Mutating a minibinder against an MmcQ/YjbR family protein

A leucine with glutamates nearby marked the site on the target, an MmcQ/YjbR family DNA-binding protein. The binder was a 66-residue helical minibinder. All complexes were modeled, and every binding outcome was a prediction drawn from them, not a measurement.

Target sequence: MADWYDVARIAAALPETDEQTPRTWRVRKKRIAWERPLRKADLAALGADAPTGDILGVRVSDEGVKLALVADDPAVYFTTPHFDGYPIVLIRLAAIEPDELEELVTEAWLTQAPATLVEKFLADVQ

Starting binder: NEELEAYERAEPIVEQLLQKYAAEPPSRAGKRKLAFLARYLQHLQRTIERVRREEEEEEEEEEEEQ

Predicted starting complex, target first:
Amino acid sequence: MADWYDVARIAAALPETDEQTPRTWRVRKKRIAWERPLRKADLAALGADAPTGDILGVRVSDEGVKLALVADDPAVYFTTPHFDGYPIVLIRLAAIEPDELEELVTEAWLTQAPATLVEKFLADVQ
Amino acid sequence: NEELEAYERAEPIVEQLLQKYAAEPPSRAGKRKLAFLARYLQHLQRTIERVRREEEEEEEEEEEEQ
Repeated sequence: MADWYDVARIAAALPETDEQTPRTWRVRKKRIAWERPLRKADLAALGADAPTGDILGVRVSDEGVKLALVADDPAVYFTTPHFDGYPIVLIRLAAIEPDELEELVTEAWLTQAPATLVEKFLADVQ
Repeated sequence: NEELEAYERAEPIVEQLLQKYAAEPPSRAGKRKLAFLARYLQHLQRTIERVRREEEEEEEEEEEEQ
């Protein structure tokens, strides 16, 4: 089970990624992961099925990836109408395994980071 | 173009990672990682093609203006 310390630890390992606003992580200026509590409209849309607990928003490659994640593991991944058409998935933080969280946050970073950072990061992984 | 060159250097690295993980025994985590890398490679290839095309169009416009 993951928590906010896991998110911070994972993000701290990614080049040029910072938390200038609490629980909001950006590579340079592009947001990749952030605390996203449900808002009034979200609660109205989800009704009795609205998740409780800590919620992390994470950037994904495209909306198809979001829908696949939600379909594959709805206990962990969900969305709301607010995010329809956006490449962002919501995560029940307490339900995701830390290794899987690391994969998702690293993937978000790869999609948002400048090409020169990505090339250097990938070269170092080899 | 520094951005284009970085993408061009990243492409073979992603291809090597795909081959590495494809050679490992099948697992759920491995399948997800392969799916991400395949989508990311496609993104790189499309981006490289787009940036090259834009450079060619800029060169053509400059030649026409001269």

At the start, binder helix 1 ran along the target from A115 to the terminal Q126, with binder R9 forming a salt bridge to target E119. On helix 2, binder F36 and Y40 rested against that leucine, target L110, and binder R32 paired with target E103. Each candidate was made from the best design so far, the parent.

A29V, on helix 2, was predicted to be roughly affinity-neutral. Valine, like alanine, only grazed target E103, so its extra bulk found little to rest on. The parent was kept.

Introduced into helix 1, I13L improved predicted binding. Leucine stayed against target L122 and A123 and traded packing on target Q126 for a backbone hydrogen bond to it. Binder L17 now reached Q126, while binder Q16 lost its hydrogen bond there. Moving the side-chain branch outward may have eased the fit. This candidate became the parent.

Carrying E3W/F36Y, the binder was predicted to bind far worse than the parent. Binder E3 had only brushed target A115, whereas F36 had lain against target E107 and L110. The candidate could not be placed reliably on the target, leaving no new contacts to interpret.

For predicted binding, L17Y/F36Y was strongly detrimental. Binder L17 had rested on target Q126, and again no dependable complex emerged. The shared F36Y suggested that a hydroxyl was unwelcome near target E107 and L110, but that mutation was never tested alone.

A6H/H43W was an affinity-enhancing change in the model. On helix 1, histidine kept alanine's contacts with target A115 and T116 and added a hydrogen bond to target E119. On helix 2, tryptophan reached target S61 and T111, where H43 had made no lasting contact. Binder V14, R32 and R39 gained packing, while A10 lost it. The polar bond, the larger ring or both could have helped, and both mutations were carried forward.

In this new parent, L13M/W43M severely impaired predicted binding. Binder M13 still met target L122 and A123 but let go of Q126, as did binder L17. Binder M43 lost the ring's contacts with target S61 and T111. Both helices had loosened their hold, and new salt bridges from binder R28 to target D73 and E100 apparently did not compensate.

With L17R/R46K, the binder was expected to bind far worse than the parent. Binder R17 kept target V125 and Q126 and even added L122, but K46 lost arginine's salt bridge to target D62. Lysine's shorter reach or a charge beside nonpolar target residues might have been responsible; the pair did not separate them.

As far as modeled binding went, L13Y was detrimental. Tyrosine retained leucine's contacts with target L122, A123 and Q126, including the backbone hydrogen bond, and binder A10 regained target E119. The contacts did not explain the decline.

E3K/Q16F sharply reduced predicted affinity. Binder position 3 reversed its charge while still only skimming target A115, and F16 settled against target Q126, which glutamine had scarcely reached. On helix 2, binder R39 lost packing on target E107, and Y40 on target T111. Those distant losses may have outweighed the new contact.

Placed together in helix 1, A10V/V14I weakened computed binding. Binder V10 pressed on target V118 and E119, which alanine had only approached, and I14 kept target L122. However, binder L13 lost both its packing and its hydrogen bond with target Q126, suggesting that the added bulk had shifted the helix.

Carrying R39A, the binder was predicted to bind much like the parent. The mutation removed packing on target V65 and E107 and a salt bridge to the latter. Binder R32 picked up a bridge to E107, which may have covered the loss. The parent stayed.

For predicted binding, Q16N/Y40F was beneficial. The shorter amide of binder N16 formed a hydrogen bond to target Q126, which glutamine had only grazed. Binder F40 kept tyrosine's contacts with target L110 and T111, so the hydroxyl seemed dispensable. Neither mutation was isolated, and both entered the parent.

K33I/F36M, on helix 2, enhanced modeled affinity. Binder I33 lay against target E103, which lysine had hardly met, while M36 kept target E107 but gave up L110. Both side chains may have suited the nonpolar stems of these glutamates, though their separate shares were unknown. This candidate became the parent.

When introduced, H6K/R39Q greatly impaired predicted binding. Binder H6 had hydrogen-bonded to target E119, and R39 had paired with target E107; the candidate gave no trustworthy arrangement to compare. The earlier tolerance of R39A pointed toward H6K, although that had involved a different substitution and parent.

With E15Q/E63S, the binder was expected to bind about as well as the parent. Neither binder position held the target before or after losing its charge. Binder K20 lost its hydrogen bond to the backbone of target Q126 at no evident cost, and the parent was retained.

As for computed binding, K20Q/Q42H was essentially neutral. Binder Q20 only brushed target Q126, whose backbone lysine had hydrogen-bonded to, and position 42 stayed clear of the target. That bond again looked expendable. Neither mutation was kept.

Y7W/F40E was close to affinity-neutral in the model. Binder W7 added target V118 to its contact with A115, while E40 kept target L110 but lost T111. Binder M36 also reached target E103. Gains and losses may have canceled, and the parent stood.

The best design was the candidate that introduced K33I/F36M. It carried A6H/I13L/Q16N/K33I/F36M/Y40F/H43W, had a confidently modeled interface, and was predicted to bind far better than the start.

Final binder: NEELEHYERAEPLVENLLQKYAAEPPSRAGKRILAMLARFLQWLQRTIERVRREEEEEEEEEEEEQ

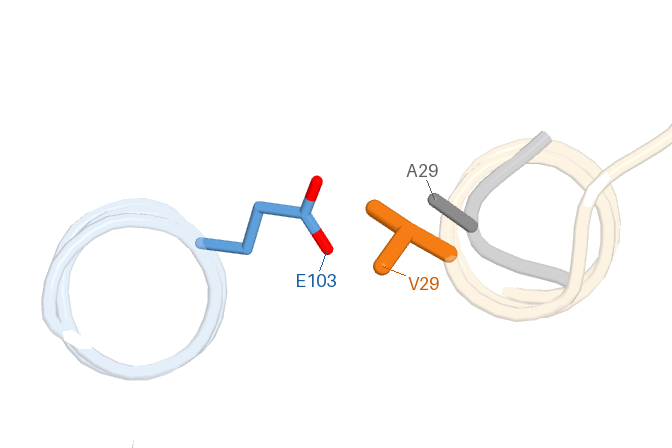
A29V beside target E103, with the old side chain in gray, the new one in orange and target residues in blue. Each close-up shows one of several predicted models, with close polar atoms joined by dashes; some don't hold up in repeat predictions, and the text doesn't count them.



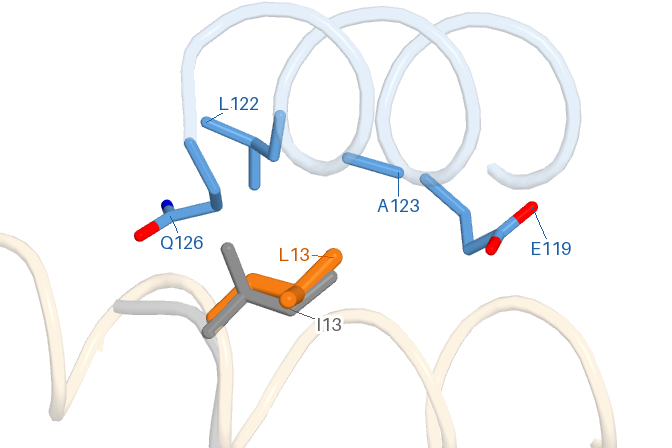
I13L with target E119, L122, A123 and Q126.



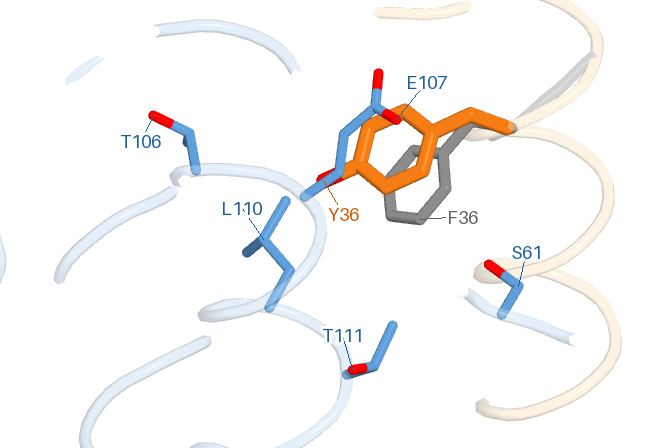
F36Y laid onto the parent's pose, near target E107, L110 and T111.



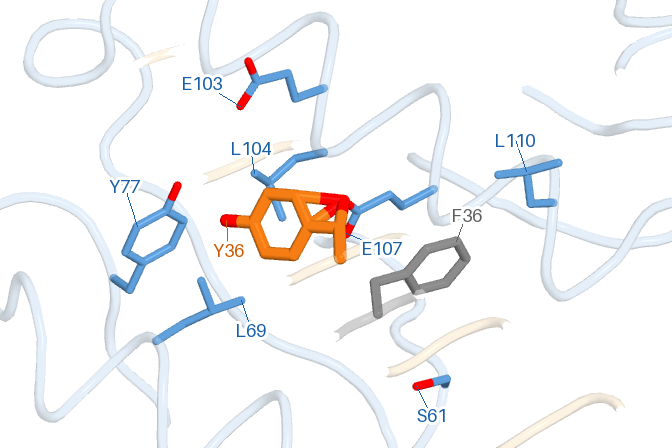
F36Y with target E103, E107 and L110.



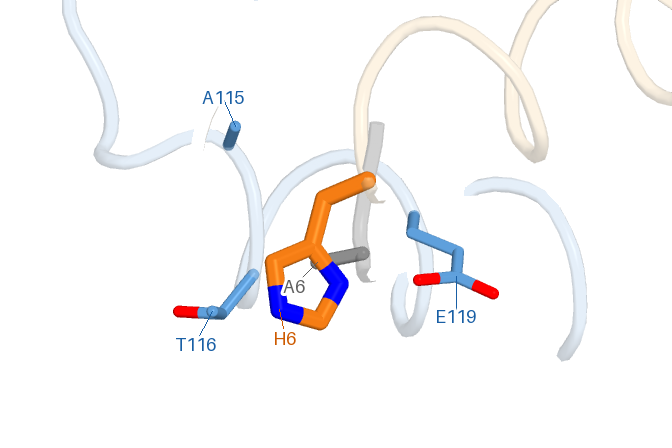
A6H with target A115, T116 and E119.



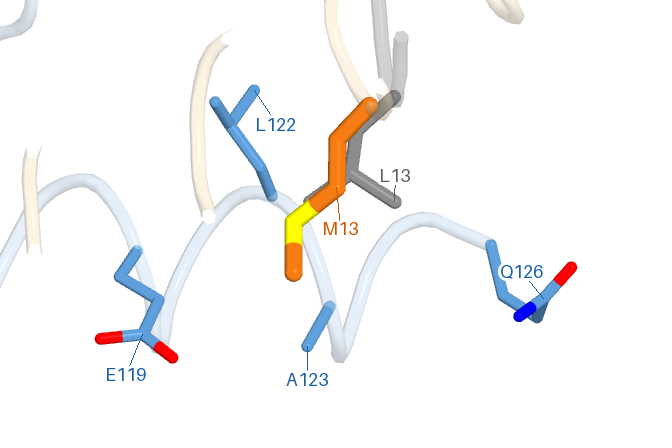
L13M with target L122, A123 and Q126.



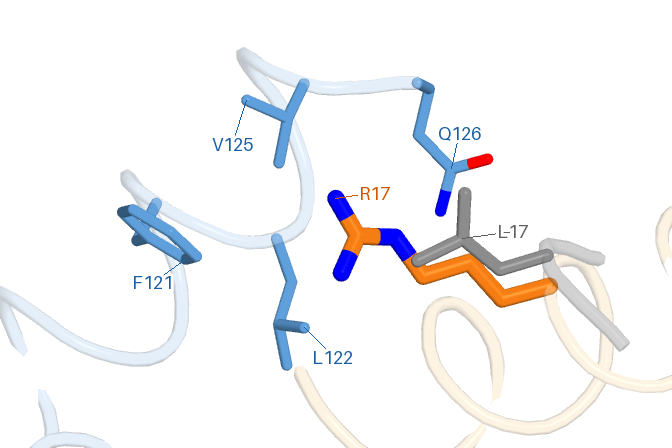
L17R with target L122, V125 and Q126.



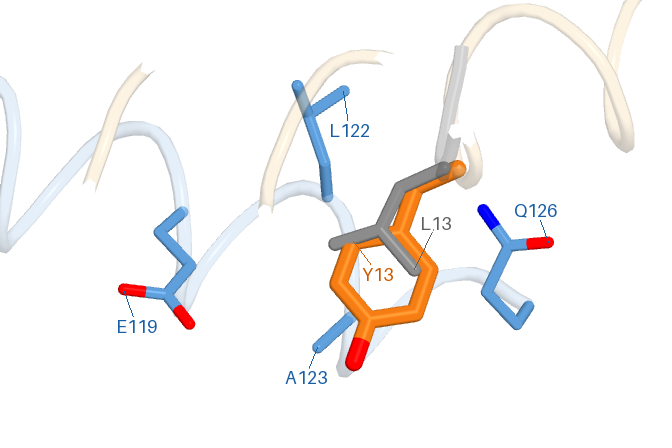
L13Y with target L122, A123 and Q126.



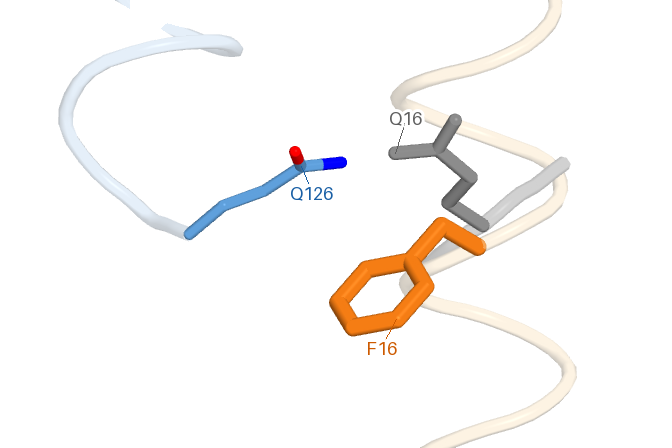
Q16F with target Q126.



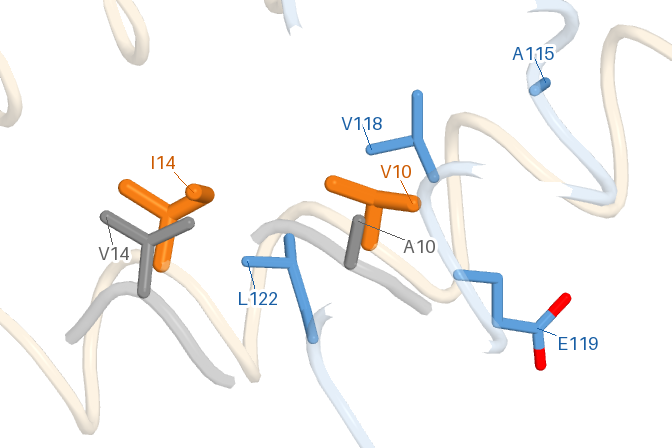
A10V/V14I with target V118, E119 and L122.



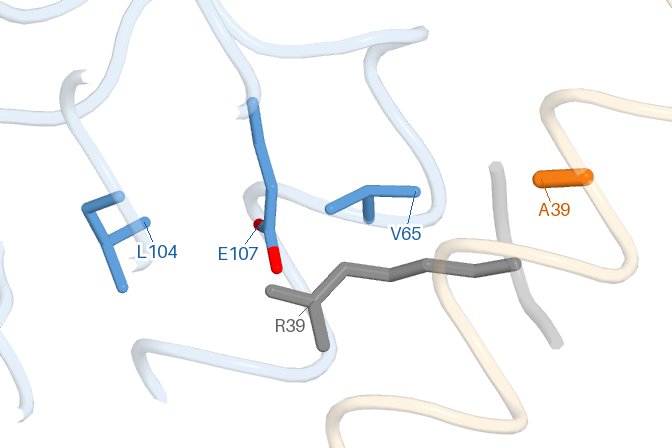
R39A with target V65, L104 and E107.



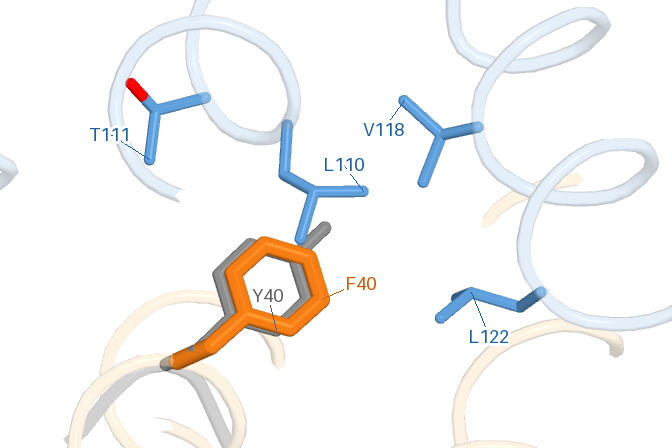
Y40F with target L110, T111 and V118.



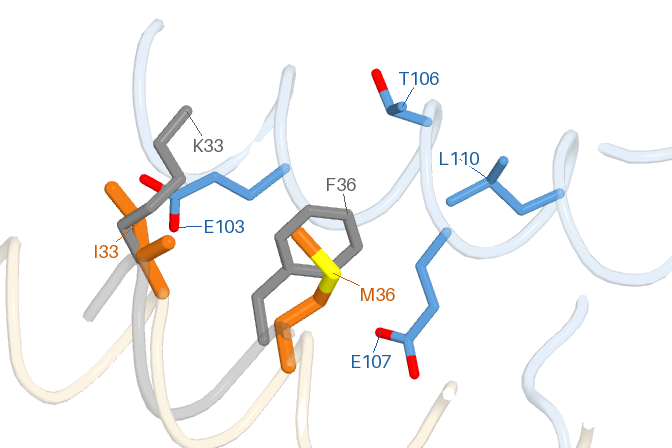
K33I/F36M with target E103, E107 and L110.



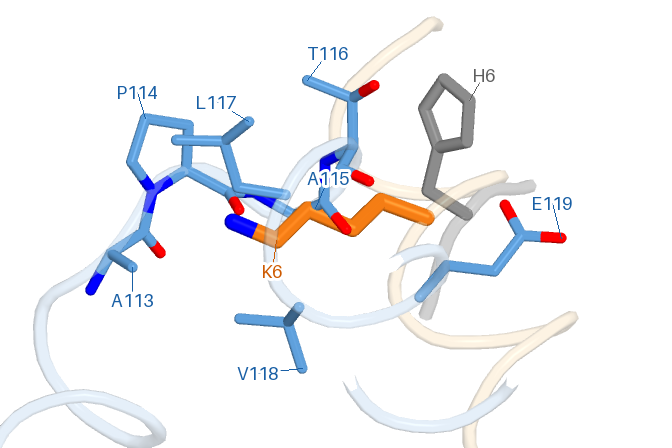
H6K laid onto the parent's pose, near target A115, T116 and E119.



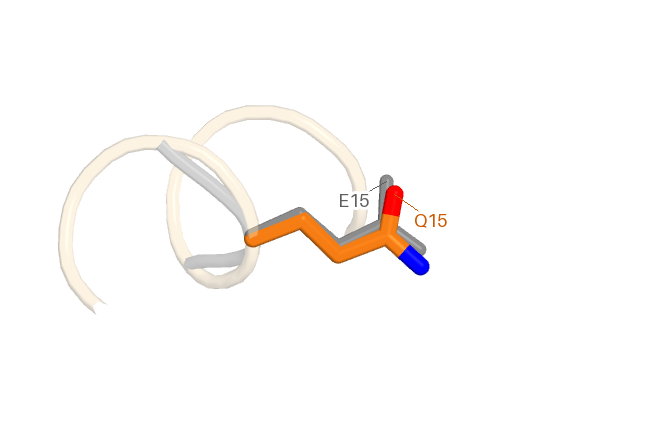
E15Q, with no target residue close enough to draw.



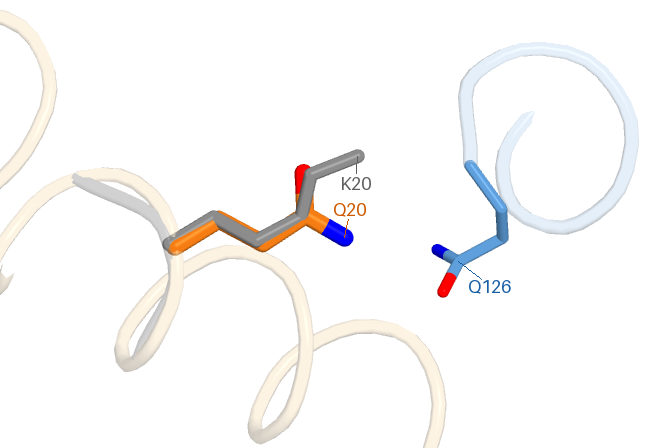
K20Q with target Q126.



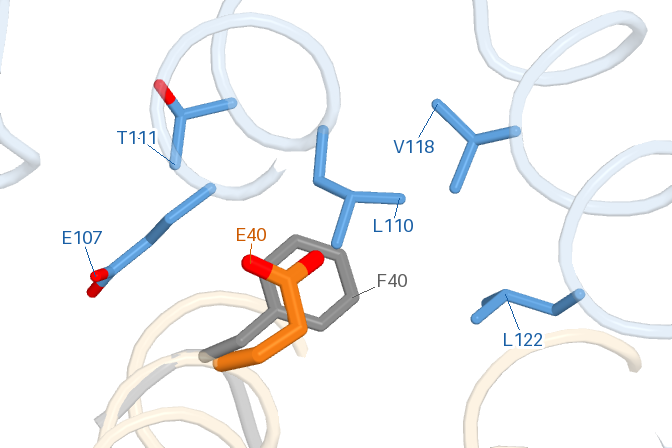
F40E with target E107, L110 and T111.



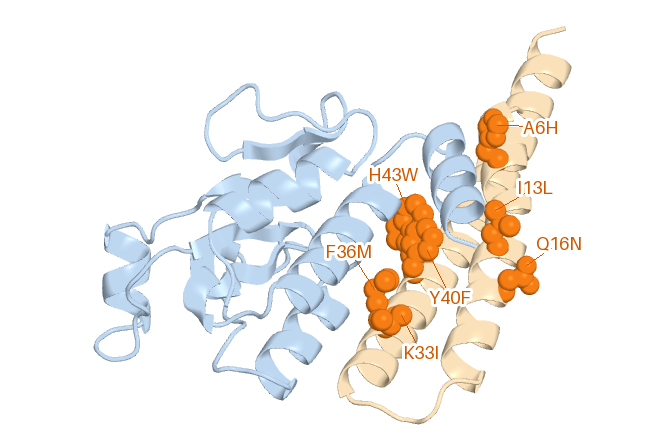
The final complex, with the target in pale blue, the binder in pale orange and mutated side chains as orange spheres.

The predictions favored a binder that held this target with both helices. On helix 1, they favored histidine at 6 and arginine at 9 facing target E119, leucines at 13 and 17 along the target's end from L122 to Q126, and a short amide at 16. On helix 2, they favored aliphatic side chains at 33 and 36 against target E103 and E107, tryptophan at 43 over target S61 and T111, and arginines at 32 and 46 paired with target E103 and D62. Phenylalanine at 40 covered target L110, though that position, like 20 and 39, allowed some change.

The predictions disfavored tyrosine at binder position 13 and, on the weaker evidence of paired mutations, tyrosine at 36, extra bulk at 10 and 14, E3K/Q16F, and the replacements tried for H6, L17, W43 and R46.